The target was carbon monoxide dehydrogenase subunit G from Sulfolobaceae, or possibly one domain of it.

Target sequence: MSIEGSFHTSRDVKKFFENYQNFISCIPNVKDINDKKFKLDAQVGGFSVTADGELVSFKQSGDTYEYEIKINGPGVTINIKTVYKLQNNEISWSSHYNYEGFAVSMVGSLLDTTIQNMIKATNECIRTKLG

Starting minibinder sequence: SPALARFIEELEELIEEAEELAEENASDPELKEEIEELIRIARKLLSVVERAEEEGDEESSEKFEEEVQVLIQIFKQRLERLKRKARRRRQ

All structures and binding effects described here were predicted by computation, not measured.

Trial 1 applied p.Glu67Lys + p.Ile74Leu to the starting design, which served as the current lead. Both sites were in binder helix 3: Glu67 lay against target Pro74 and Phe102 and hydrogen-bonded to the backbone of target Gly75, while Ile74 touched target Phe47. Predicted binding was reduced, and the variant could not be placed reliably on the target. Lysine may have been unable to replace the carboxylate's hydrogen bond, although the leucine could also have contributed.

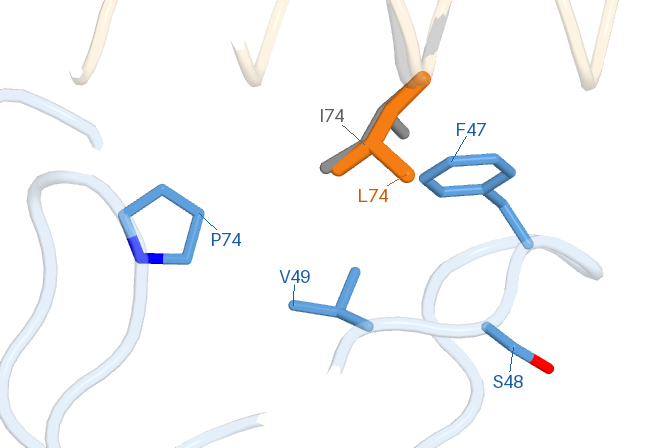
The p.Ile74Leu change overlaid on the earlier pose, with the old side chain gray, the new one orange, and target Phe47, Ser48, Val49 and Pro74 blue. In every panel, a dashed line is a polar contact in that particular model; the text counts only contacts that most of the models share.

Trial 2 combined p.Glu67Pro + p.Arg78Lys, replacing the same glutamate and a helix 3 arginine that only grazed target Gly45 and Leu110. The pair was computed to be unfavorable, and no dependable pose emerged. Proline has no side-chain hydrogen-bonding group and tends to distort helices, making it the likelier cause.

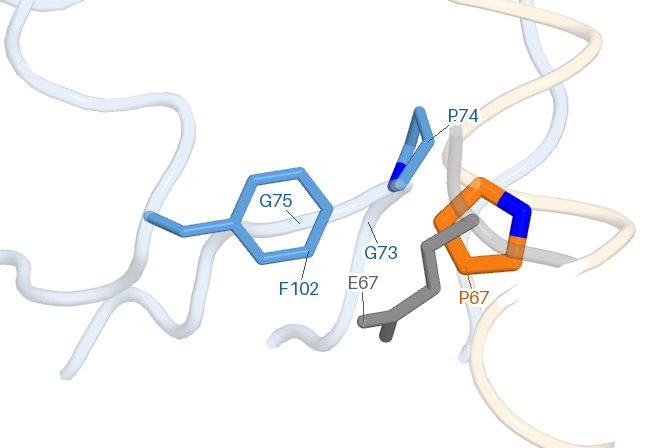
The p.Glu67Pro change beside target Pro74, Gly75 and Phe102.

In trial 3, p.Phe64Tyr + p.Val68Leu altered two helix 3 residues that both rested on target Phe102. The variant was less likely to bind, by the model, and its position was uncertain. An added hydroxyl or a longer aliphatic side chain may have disturbed the fit around the target ring.

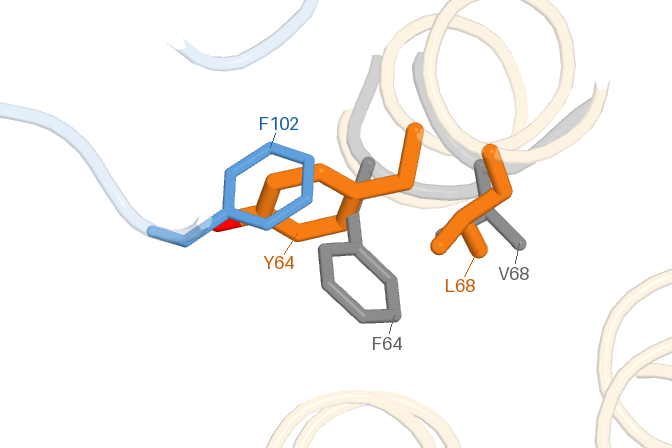
The p.Phe64Tyr + p.Val68Leu changes next to target Phe102.

Trial 4 made the single change p.Val48Ile in binder helix 2, where the valine scarcely reached target Phe102 and Met106. The modelled interface improved, and this design became the current lead. Ile48 packed against both residues, suggesting that its extra carbon filled a gap in a nonpolar patch. Elsewhere, binder Leu38, Ile41 and Phe75 gained contact with target Phe47, while binder Gln77 lost it.

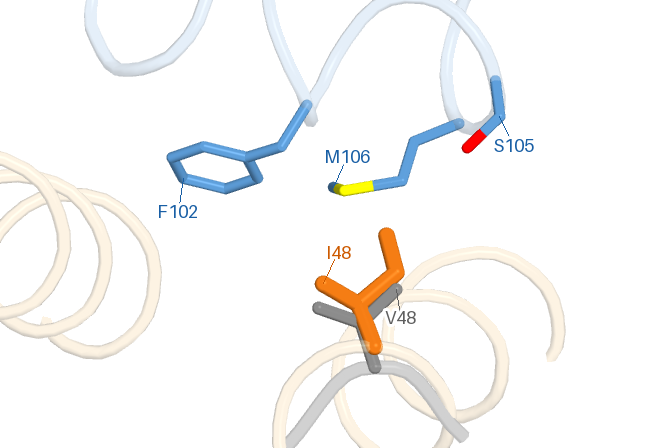
The p.Val48Ile change with target Phe102, Ser105 and Met106.

Trial 5 tested p.Glu37Lys + p.Val70Leu. Binder Glu37, in helix 2, brushed target Gly45 and Leu110, and Val70, in helix 3, sat against target Pro74. Predicted binding was essentially unchanged, so neither change was kept. Lys37 found no steady partner, Leu70 retained the proline contact, and binder Ile41 lost touch with target Met106. Extra bulk at position 70 seemed to offer little.

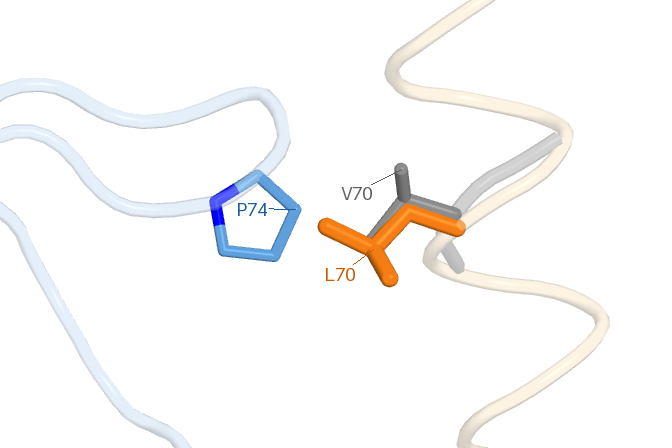
The p.Val70Leu change beside target Pro74.

In trial 6, p.Leu38Lys + p.Leu71Phe replaced a helix 2 leucine touching target Phe47 and a helix 3 leucine touching target Pro74 and Phe102. The pair was computed to be about neutral and was not carried forward. Lys38 lay along target Gly46 and Phe47 and hydrogen-bonded to the backbone of target Gly45. Phe71 kept the leucine's partners and also reached target Ala103 and Met106, while binder Phe75 lost its contact with that methionine. The added contacts brought no net predicted gain, perhaps because the larger ring partly took over a neighbor's role.

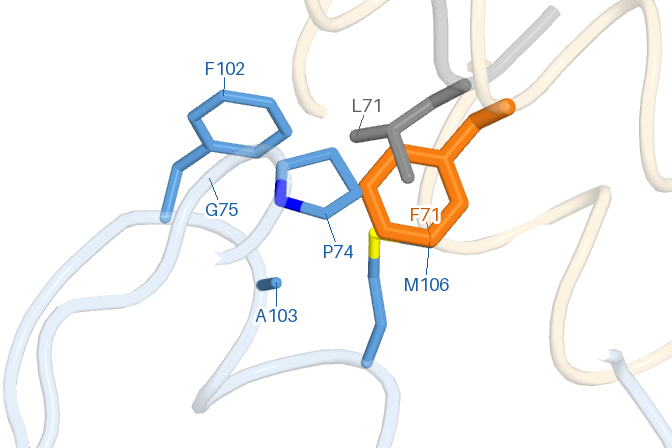
The p.Leu71Phe change among target Pro74, Phe102, Ala103 and Met106.

Trial 7 introduced p.Val68Glu + p.Arg78Val. In the current lead, Val68 touched target Phe102 and Arg78 leaned on target Phe47. Predicted binding was sharply reduced, with no reliable pose. A carboxylate in the nonpolar patch around Phe102 was probably costly, and valine may have been too short to reach Phe47.

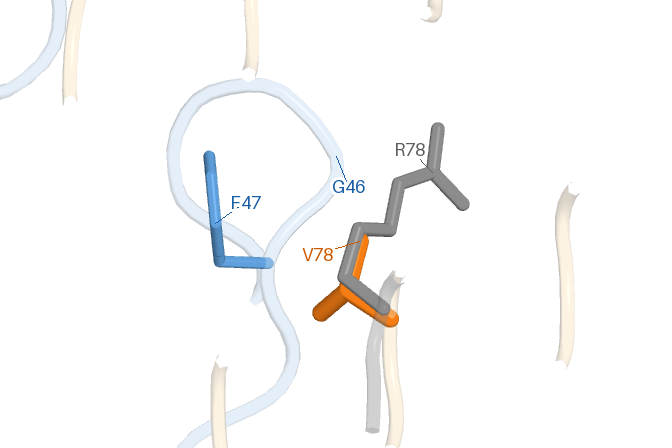
The p.Arg78Val change overlaid on the earlier pose, near target Gly46 and Phe47.

Trial 8 paired p.Glu37Asn + p.Arg78Leu, replacing the glutamate at the fringe of target Gly45 and Leu110 and the arginine on target Phe47. The variant was more likely to bind, by the model, and became the current lead. Asn37 made no lasting target contact, and Leu78 stayed on Phe47. Leucine suits both a helix and an aromatic neighbor, but the contacts alone did not explain the gain or show which change supplied it.

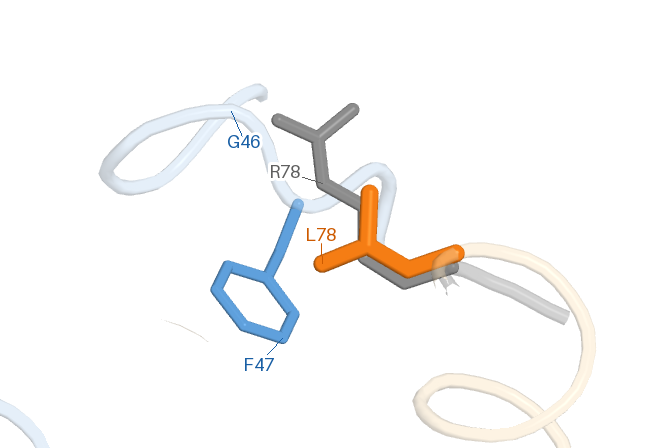
The p.Arg78Leu change near target Gly46 and Phe47.

Trial 9 used p.Ile48Phe + p.Ile74Phe. Binder Ile48 was in contact with target Phe102 and Met106, and binder Ile74 with target Phe47. The modelled interface deteriorated severely, leaving the binder without a well-defined placement. One or both rings were probably too bulky for spaces that accommodated isoleucine.

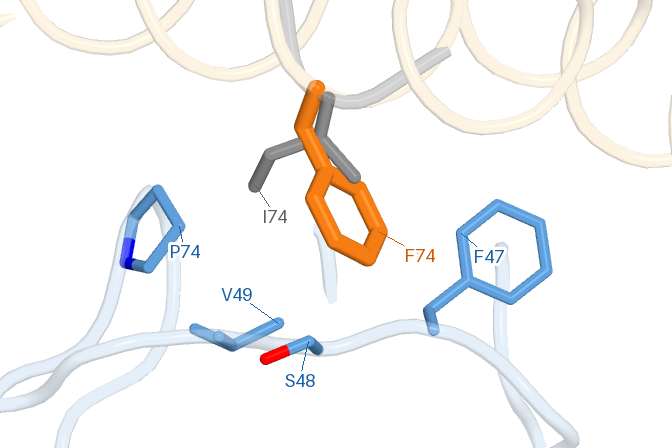
The p.Ile74Phe change overlaid on the earlier pose, with target Phe47, Val49 and Pro74.

In trial 10, p.Phe64Met alone replaced the binder ring that lay against target Phe102. The change was computed to be strongly unfavorable. Met64 still touched Phe102, so a nonpolar contact in itself appeared insufficient. A flexible chain probably could not reproduce the broad, rigid surface of phenylalanine.

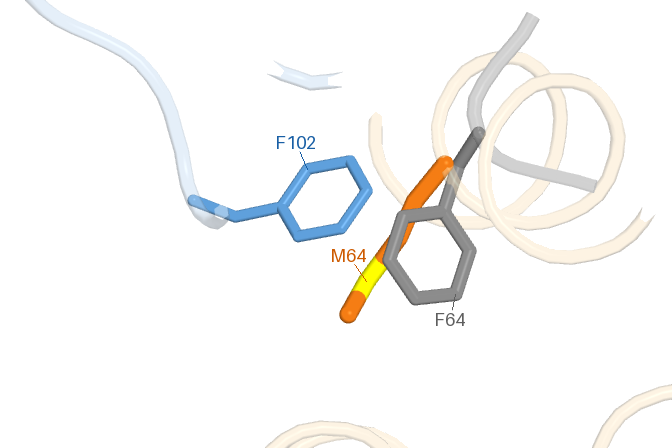
The p.Phe64Met change beside target Phe102.

Trial 11 tried p.Phe64Lys at that same contact with target Phe102. This variant was far less likely to bind, by the model, and had no trustworthy pose. Like methionine, lysine removed the ring, and it also brought a charge to a site that appeared to need a nonpolar surface.

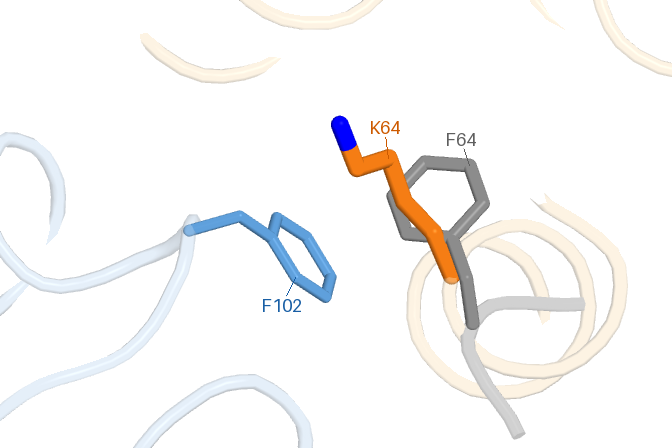
The p.Phe64Lys change beside target Phe102.

Trial 12 combined p.Ser27Ala + p.Phe64Trp, changing a binder loop serine with no steady target contact along with the ring facing target Phe102. Predicted binding was reduced. Ala27 likewise stayed out of the interface, and Trp64 kept the Phe102 contact. Both aromatic replacements at position 64 cost less than methionine or lysine, suggesting that a ring mattered and phenylalanine fitted best, although each came with a second change.

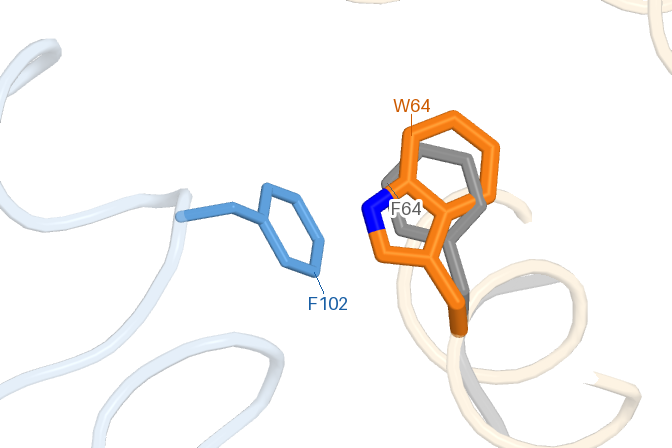
The p.Phe64Trp change beside target Phe102.

In trial 13, the changes were p.Asn37Leu + p.Glu67Asp. Binder Asn37 had no regular partner, whereas Glu67 touched target Pro74 and Phe102 and hydrogen-bonded to the backbone of target Gly75. The pair was computed to be favorable, and both changes entered the current lead. Leu37 reached target Phe47. Asp67 preserved the glutamate's interactions and also nestled against Gly75, while binder Phe75 lost contact with target Met106. The gain could have come from more nonpolar cover for Phe47, a shorter carboxylate fitting the target loop more closely, or both.

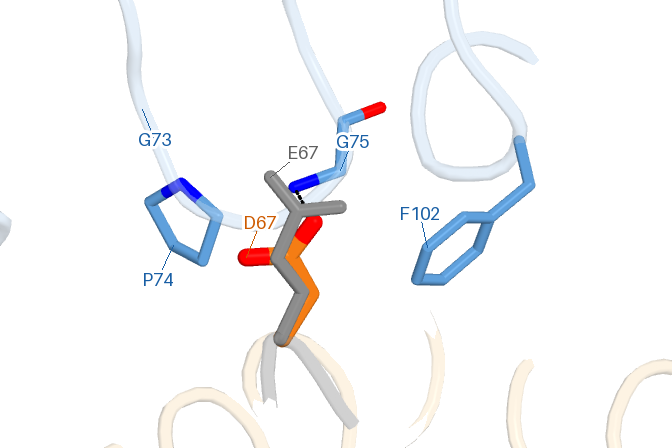
The p.Glu67Asp change with target Pro74, Gly75 and Phe102.

Trial 14 applied p.Leu38Trp + p.Leu45Phe in helix 2, where Leu38 touched target Phe47 and Leu45 touched target Met106. The modelled interface deteriorated. Trp38 made no steady target contact, although Phe45 remained on Met106. Binder Ile74 gained target Val49 and binder Phe75 regained target Met106, but binder Val68 lost target Phe102. The larger side chains may have shifted the packing at the expense of both target phenylalanines.

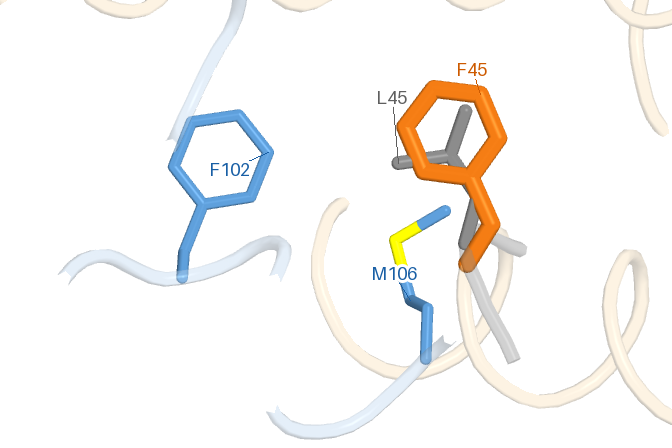
The p.Leu45Phe change near target Phe102 and Met106.

Trial 15 tested p.Leu45Tyr + p.Asp67Tyr, replacing the leucine on target Met106 and the aspartate that engaged target Pro74, Gly75 and Phe102. Predicted binding was greatly reduced, and the binder's position became uncertain. As with lysine and proline at position 67, the carboxylate that bonded to the Gly75 backbone was gone. A bulky, polar-tipped ring beside Met106 may have added to the cost.

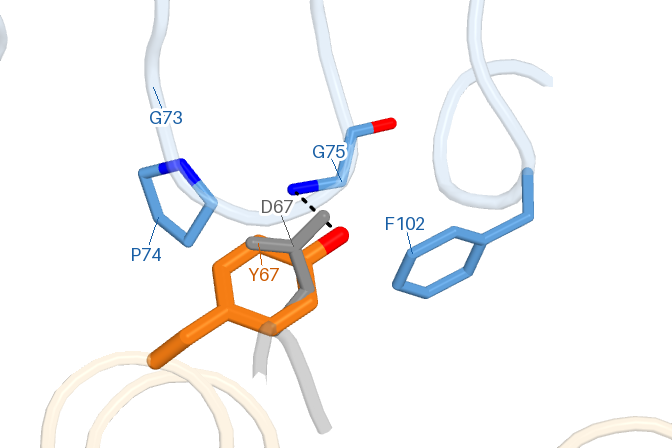
The p.Asp67Tyr change beside target Pro74, Gly75 and Phe102.

In trial 16, p.Val70Ala + p.Leu78Arg shortened the binder residue on target Pro74 and restored the original arginine at the contact with target Phe47. The modelled interface improved, making this the current lead. Ala70 still touched Pro74. Arg78 now lay along target Gly46 and Phe47 and hydrogen-bonded to the Gly46 backbone. Binder Ile74 also reached target Val49, and binder Arg81 formed a hydrogen bond to target Ser48. The smaller alanine may have let helix 3 settle closer to the target strand, which could explain why arginine fitted here despite its removal in the favorable trial 8.

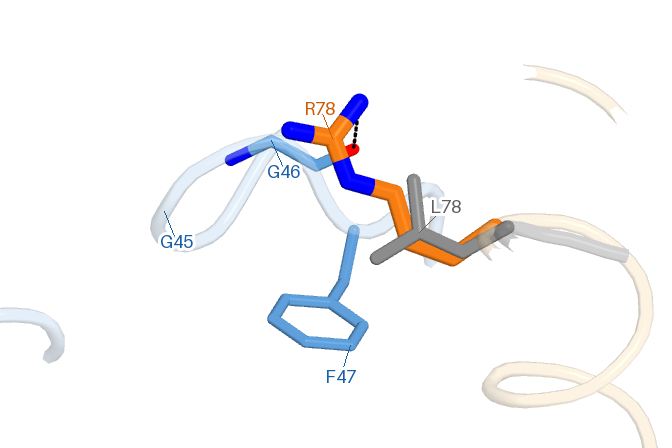
The p.Leu78Arg change with target Gly45, Gly46 and Phe47.

Trial 17 combined p.Ile41Val + p.Arg81Glu. Ile41, in binder helix 2, bridged target Phe47 and Met106, while Arg81, in helix 3, hydrogen-bonded to target Ser48. The variant was about as likely to bind, by the model, and was not adopted. Val41 kept both partners, but Glu81 only skimmed target Gly46 and Ser48. Binder Arg78 lost its backbone hydrogen bond, and binder Phe75 regained target Met106. The hydrogen bonds at this edge therefore seemed dispensable, or were offset by the recovered packing.

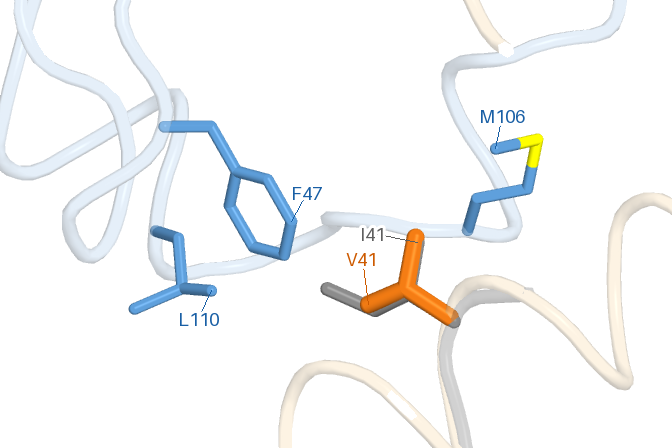
The p.Ile41Val change among target Phe47, Met106 and Leu110.

Trial 18 made p.Leu71Ile alone, at the binder leucine between target Pro74 and Phe102. Predicted binding was about the same, and the current lead stood. Ile71 retained both contacts and added target Met106. Together with the phenylalanine in trial 6, this suggested that the site tolerated several nonpolar shapes.

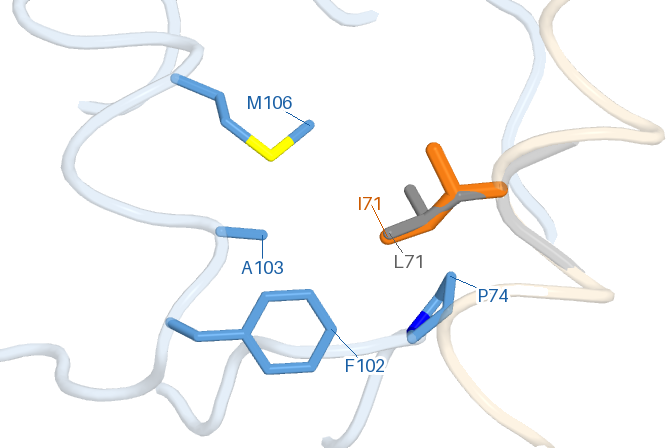
The p.Leu71Ile change among target Pro74, Phe102, Ala103 and Met106.

The best design overall came from trial 16 and differed from the start by p.Glu37Leu + p.Val48Ile + p.Glu67Asp + p.Val70Ala. Its interface was predicted with confidence, and it was far more likely to bind than the starting design, by the model.

Final minibinder sequence: SPALARFIEELEELIEEAEELAEENASDPELKEEIELLIRIARKLLSIVERAEEEGDEESSEKFEEDVQALIQIFKQRLERLKRKARRRRQ

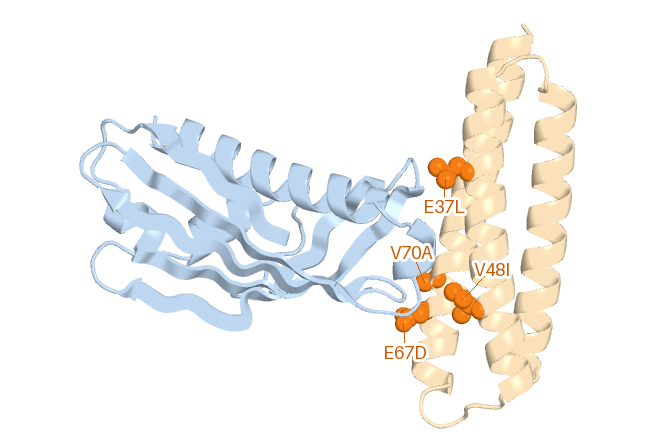
The final complex, with the target pale blue, the binder pale orange, and side chains that differ from the start as orange spheres.

The predictions favored nonpolar packing from binder helices 2 and 3 around target Phe47, Phe102 and Met106. Target Phe102 was best served by binder Phe64, Ile48 and Val68, with Leu71 alongside. The single changes gave the clearest evidence, favoring phenylalanine at position 64 and isoleucine over valine at 48. Target Phe47 was surrounded by binder Leu37, Leu38, Ile41, Ile74, Phe75 and Arg78, while target Met106 met binder Ile41, Lys44, Leu45 and Ile48.

At the target's Pro74–Gly75 loop, the predictions favored a carboxylate at binder position 67, with aspartate beside a small Ala70 in the best design. Binder positions 41 and 71 tolerated other nonpolar side chains, and the hydrogen bonds from binder Arg78 and Arg81 appeared optional. The changes to avoid, by the model, were removing the ring at binder position 64 or the acid at 67, placing charge at 64 or 68, and putting aromatic bulk at 38, 45, 48 or 74. Apart from those at position 64, these warnings rested on paired changes and were less certain.